Researcher: The target is a CoA ester lyase from Herbaspirillum: MSSPASARSYLFVPANRPDRYVKALDSGADAVIVDLEDAVAPSLKTQARDTLSDWLAQQEPPPVNLWVRINAADTPWHADDVRCFADAFAGRIAGIVLPKAEDCNTIRHIAQHFTGPHSQARVLPLIETAAGIAQMRPIAQAGRVERLAFGSIDLQVDLGIQCEPLEGELSHLRIEMVIASRLANIAQPVDGVTTSFDDEPFLAAAVSRARRSGFGAKLCIHPRQVNVVNQGFLPSDEEMVWARAVMDAVAKSDGGAISLNGKMIDKPVILQAERFLRQHR

The starting minibinder is: SDGNDADLSPDELVAKARKEAKKLLKKAKKAKGKSAKSYAEPAKKLLKQIKKLAKKPDTKENRKKVGKLKRQAMKYQIQVKLSQFGWMVDN

Folding the sequences together gives this model.
Amino acid sequence: MSSPASARSYLFVPANRPDRYVKALDSGADAVIVDLEDAVAPSLKTQARDTLSDWLAQQEPPPVNLWVRINAADTPWHADDVRCFADAFAGRIAGIVLPKAEDCNTIRHIAQHFTGPHSQARVLPLIETAAGIAQMRPIAQAGRVERLAFGSIDLQVDLGIQCEPLEGELSHLRIEMVIASRLANIAQPVDGVTTSFDDEPFLAAAVSRARRSGFGAKLCIHPRQVNVVNQGFLPSDEEMVWARAVMDAVAKSDGGAISLNGKMIDKPVILQAERFLRQHR
Amino acid sequence: SDGNDADLSPDELVAKARKEAKKLLKKAKKAKGKSAKSYAEPAKKLLKQIKKLAKKPDTKENRKKVGKLKRQAMKYQIQVKLSQFGWMVDN
Repeated sequence: MSSPASARSYLFVPANRPDRYVKALDSGADAVIVDLEDAVAPSLKTQARDTLSDWLAQQEPPPVNLWVRINAADTPWHADDVRCFADAFAGRIAGIVLPKAEDCNTIRHIAQHFTGPHSQARVLPLIETAAGIAQMRPIAQAGRVERLAFGSIDLQVDLGIQCEPLEGELSHLRIEMVIASRLANIAQPVDGVTTSFDDEPFLAAAVSRARRSGFGAKLCIHPRQVNVVNQGFLPSDEEMVWARAVMDAVAKSDGGAISLNGKMIDKPVILQAERFLRQHR
Repeated sequence: SDGNDADLSPDELVAKARKEAKKLLKKAKKAKGKSAKSYAEPAKKLLKQIKKLAKKPDTKENRKKVGKLKRQAMKYQIQVKLSQFGWMVDN
């Protein structure tokens, strides 16, 4: 992932709240998702689409790292959402967030619009149903996929389960998403929302769980979550001390076997230390 | 538990789905803010759809449809809650 373009936070804003678009973009979030889907009630979805498209047409230059979450493939608004944001406005957005992603062909259909001189747009499939879990490897490999996102709260509803607050019941699925991402050579997954936004220790714990699981970002529902999420994906002070010590030991070696604190330093250890140093600036 | 719909009778499954849609309607009507209140109409549509399905034969397909409506009601309840707090509430 290139820095600083490696997004750590994706802040949702409802598409029918244009008064919040600029505030979301100015929040410190690395990316903004303007939402036409669950944040917008069904009777407001067409109006919200028009509001967002009118706003995008007026922005010069286009906003940086703005994504649009369209409505799901099995809804009456999906085709018009794709036509609007994957075709007409594709050059003005970073990409499309596809909710309830269950079929790689849906992603391929959206991606077919990303042609010509404006063809930098990507898809961010949101895995949040049992069918999405079952199909996430083909989904990740569909082409033009930036990374997978995990809709862990919606998944709990779909599966009929009630997780403990840090979602230990889902840890296997988080690892499966990381595996699917590695197999597809796409960026680390984006973890799901935390609904509490004024409990910083809890949010920090959720970010720590995500990072330890191999996730690289998190969905946010309020600007107050953004700084905690951004900081939580950086290496810790202890990890930075370790990384610097590894690289110092490597620099002092003459190409022979090296150790640090009684442990061998090999290529995986060196690569990890280098990764931490790149993330910290 | 809500994850065990297959163990429910048809009447029990419909009752659970109706309960969730009624919770949604109550929450949406009491909610602060235009966005949160806008879920009252979808709640009424869900109740109507559940009532229609309750009259149909007990098949795997119809059970799946009732379960989907129950889960949609639960998802909308989450959105009503989020629409009332902080970022989504007009102040």

Modeller: All structures and binding outcomes here are computed predictions, not experimental measurements.

Researcher: How does changing binder tyrosine 39 to methionine stack up against the starting design?

Modeller: It falls behind in predicted binding. Tyr39, in the binder's second helix, rests against target Ala41 and hydrogen-bonds to the backbone of target Asp38. Methionine lacks both ring and hydroxyl, a plausible cause, though the mutant cannot be placed reliably on the target. The starting design remains the parent, the best so far, on which the next change is made.

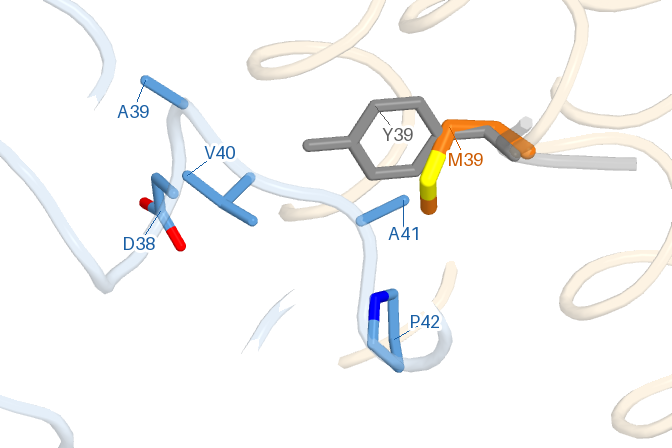
Tyrosine 39 to methionine, with the old side chain in gray, the new in orange and target residues, including Asp38 and Ala41, in blue. These views use one predicted model apiece and draw its polar contacts as dashes; only those that persist from model to model count as bonds in the text.

Researcher: Could leucine 82 to tyrosine boost affinity?

Modeller: No, it is predicted to reduce it. Leu82, in the binder's third helix, sits against target Thr195. The mutant's binding position is uncertain, so it is only an inference that the larger, more polar ring fits poorly there.

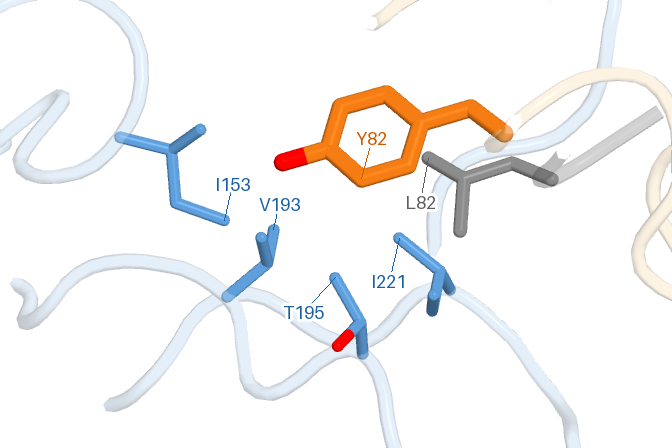
Leucine 82 to tyrosine, near target Thr195 and Ile221.

Researcher: Does aspartate 90 to tyrosine leave binding unchanged?

Modeller: Yes, the prediction is about the same. Asp90, in the binder's tail loop, lies near target Asp19, another negative charge. Tyrosine removes that pairing and leans on target His222 and Pro223, but these seemingly helpful differences bring no clear gain. Asp90 stays.

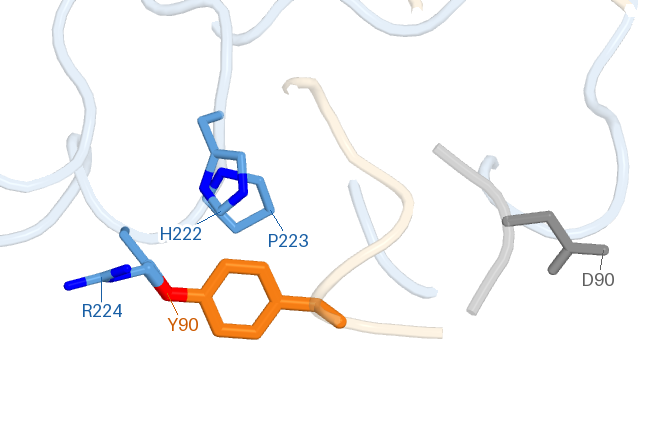
Aspartate 90 to tyrosine by target His222 and Pro223, with the old binder overlaid on the new pose.

Researcher: With arginine 71 to glutamate, does the binder hold on as well as before?

Modeller: No, it is expected to hold less well. Arg71, in the third helix, lies against target Val157 and Asp158 and forms a salt bridge with the latter. Glutamate would face that aspartate with a like charge. Repulsion is a likely explanation, although no dependable model of the complex emerges.

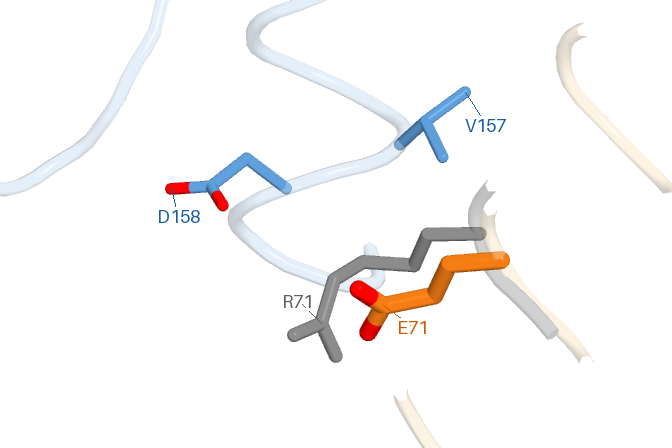
Arginine 71 to glutamate, beside target Val157 and Asp158.

Researcher: Is the lysine 75 to threonine mutant stronger or weaker than the parent?

Modeller: Neither, its computed binding is on par. Lys75, a turn further along, presses against target Asp154 and Val157 but sits near the positive target Lys100. The shorter threonine only grazes target Asp38, Asp154 and Val157. Relief from repulsion may offset the lost packing, and the parent keeps lysine.

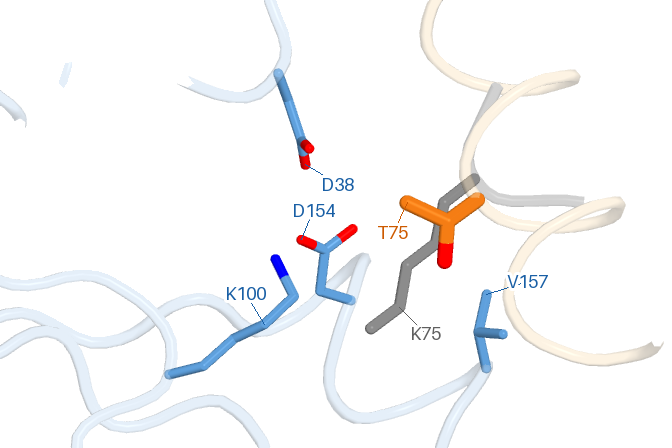
Lysine 75 to threonine, among target Asp38, Lys100, Asp154 and Val157.

Researcher: Does valine 89 to glycine make a better or a worse binder?

Modeller: A far better one, by prediction. Val89, in the tail, has no consistent contact with the target, whereas Gly89 makes backbone hydrogen bonds to target Arg17 and Arg20. Binder Gly86 also gains a backbone bond to that Arg20, and binder Met88 settles against target Phe12 and Pro14. Glycine allows backbone angles that branched valine resists, which probably lets the tail lie along the target. This mutant becomes the parent.

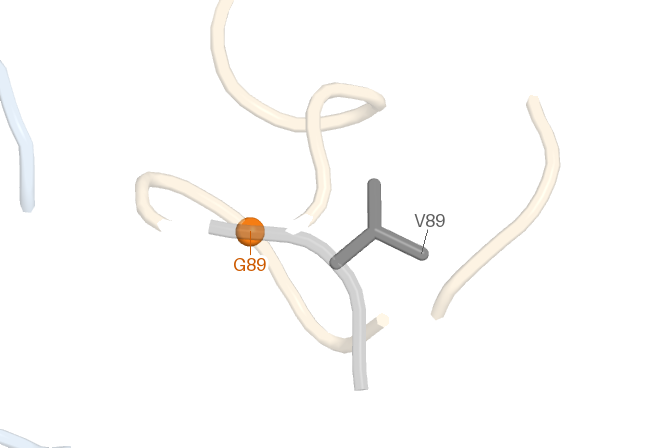
Valine 89 to glycine, with no target residue near enough to be drawn.

Researcher: How does glutamine 79 to lysine compare with this parent?

Modeller: Its predicted binding is far behind. Gln79, in the third helix, touches target Asp38. Lysine keeps that contact and adds a salt bridge, but binder Tyr76 loses its packing against target Pro42. The new charge pair may come at the cost of the neighbouring fit, so Gln79 stays.

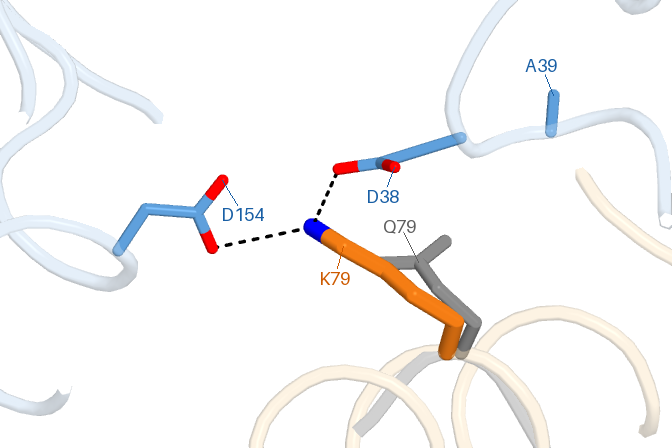
Glutamine 79 to lysine, near target Asp38, Ala39 and Asp154.

Researcher: Could tyrosine 76 to glycine improve binding?

Modeller: No, modelled binding drops sharply. Tyr76 reaches from the third helix to target Pro42, and aromatic rings pair well with proline. Glycine makes no lasting contact, and the backbone bond from binder Gly86 to target Arg20 disappears too. Besides removing the ring, glycine may loosen the helix.

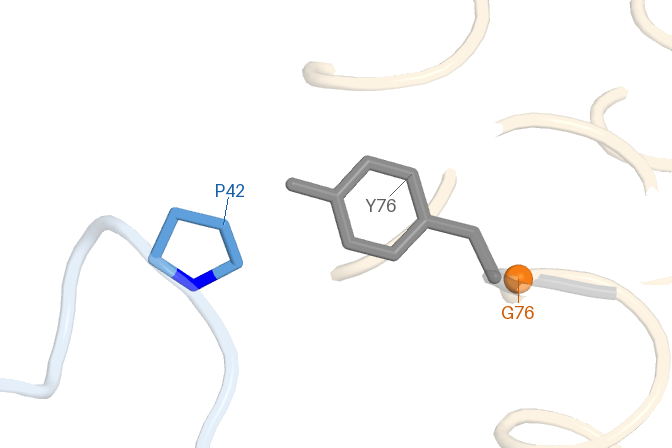
Tyrosine 76 to glycine, beside target Pro42.

Researcher: Does phenylalanine 85 to arginine leave binding where it is?

Modeller: Yes, roughly, in the predictions. Both side chains at this tail position lie against target Phe197. Arginine's long chain and flat charged end can probably stand in for the ring. With no gain, Phe85 is retained.

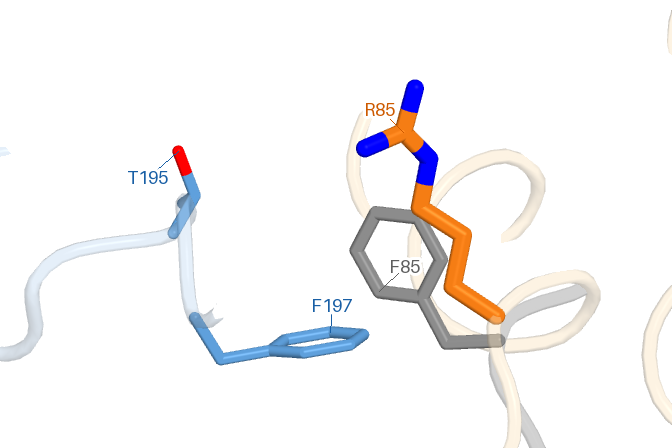
Phenylalanine 85 to arginine, near target Thr195 and Phe197.

Researcher: With glycine 86 to proline, does the binder still hold the target as well?

Modeller: Yes, and it is predicted to hold better. Gly86 has a backbone bond to target Arg20, while proline instead rests on target Phe197. Binder Gln79 gains a hydrogen bond to target Asp38, and binder Phe85 meets target Thr195 and Ile221. In exchange, binder Tyr39 loses its bond to target Asp38, binder Pro42 leaves the target's own Pro42, and binder Leu82 leaves target Thr195. Proline may stiffen the tail in a useful shape. The new parent carries Pro86 and Gly89.

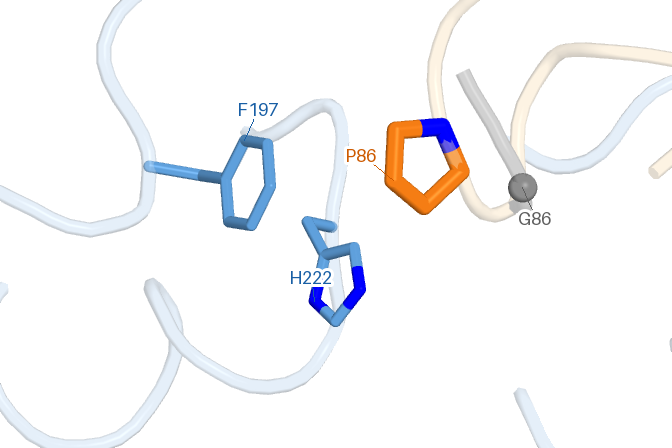
Glycine 86 to proline, near target Phe197 and His222.

Researcher: On this parent, is aspartate 90 to tyrosine stronger or weaker?

Modeller: Weaker, as modelled. Asp90 now makes a backbone hydrogen bond to target Arg17. Tyrosine trades it for packing on that arginine and a hydrogen bond to target Asn16. The same change is neutral in the starting design, which suggests that the rearranged tail has more to lose. Asp90 stays.

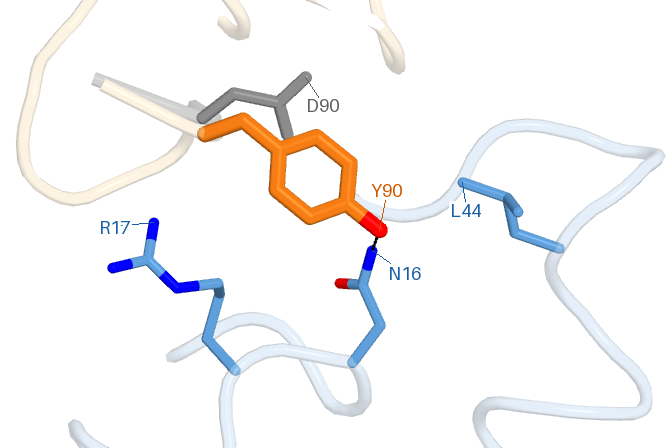
Aspartate 90 to tyrosine, near target Asn16, Arg17 and Leu44.

Researcher: Does tryptophan 87 to asparagine give a better or a worse binder?

Modeller: A far worse one, the predictions say. Trp87, in the tail, nestles among target Leu11, Val13, Arg20, Lys23, Ala24, His222 and Pro223. It also hydrogen-bonds to the backbone of target Phe12 and makes a backbone bond to target Arg20. Small, polar asparagine presumably cannot fill that space, and the mutant has no convincing bound arrangement.

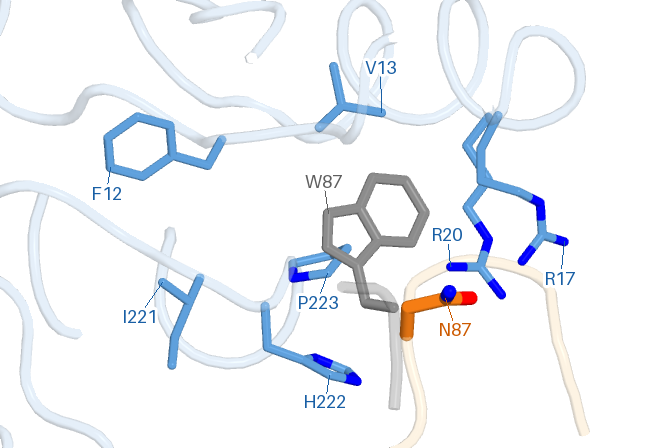
Tryptophan 87 to asparagine, overlaid on the earlier design's pose among target Phe12, Val13, Arg20, His222 and Pro223.

Researcher: How does changing the binder's proline 42 to alanine stack up against the parent?

Modeller: It comes out ahead in computed binding. This second-helix proline no longer has a stable target contact, and alanine only brushes target Pro42. Nearby, however, binder Ser38 gains hydrogen bonds to the backbone and side chain of target Ser43, while binder Phe85 loses touch with target Thr195. Alanine suits a helix better than proline and may position Ser38 more favorably. Ala42 joins the parent.

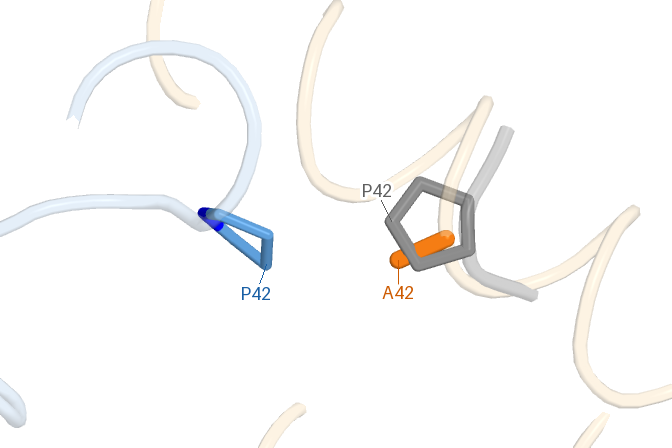
Binder proline 42 to alanine, beside the target's Pro42.

Researcher: Could glutamine 79 to tyrosine raise affinity?

Modeller: No, it is expected to stay about level. Gln79 touches and hydrogen-bonds to target Asp38. Tyrosine does both and adds a bond to target Asp154, without evident benefit. Either neutral hydrogen-bond donor seems to serve, and glutamine is kept.

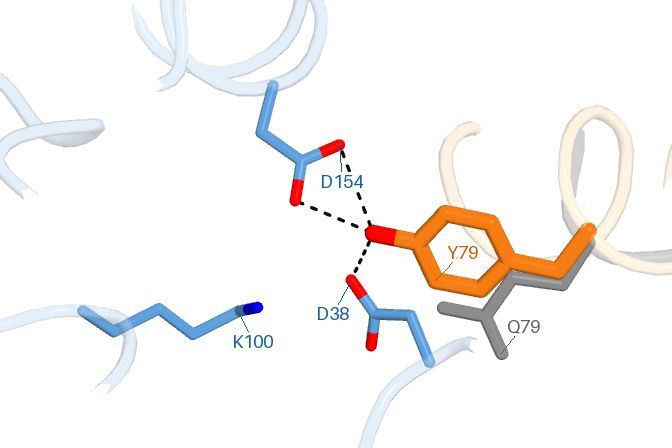
Glutamine 79 to tyrosine, among target Asp38, Lys100 and Asp154.

Researcher: Which design is best overall?

Modeller: The one combining valine 89 to glycine, glycine 86 to proline and proline 42 to alanine. It is predicted to bind far better than the start, with a confidently modelled interface. Its sequence is: SDGNDADLSPDELVAKARKEAKKLLKKAKKAKGKSAKSYAEAAKKLLKQIKKLAKKPDTKENRKKVGKLKRQAMKYQIQVKLSQFPWMGDN

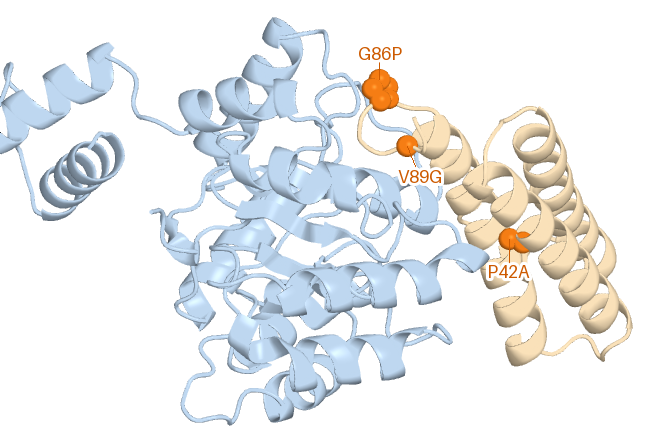
The final complex, with the target in pale blue, the binder in pale orange and the side chains that differ from the start as orange spheres.

Researcher: What does this target want from a binder?

Modeller: The predictions favor a tail that lies close to the target, anchored by a large aromatic, Trp87. Around it, Pro86 meets target Phe197, hydrophobic Met88 covers target Phe12, Pro14 and Ile221, and Gly89 offers its backbone to target Arg17 and Arg20.

Along the binder's helices, they favor aromatic Tyr39 and Tyr76 against the target's Ala41 and Pro42 patch, positive Arg71 opposite target Asp158, a neutral hydrogen-bond donor at 79 for target Asp38, and alanine over proline at 42. Binder Lys68 also pairs with target Asp74, though no mutant tests its worth. Threonine at binder position 75 and arginine at 85 are tolerated in the parents where they appear.

The predictions argue against removing the rings at binder positions 39, 76 and 87, and against glutamate at 71, lysine at 79, tyrosine at 82, valine at 89 and, once the tail is rearranged, tyrosine at 90.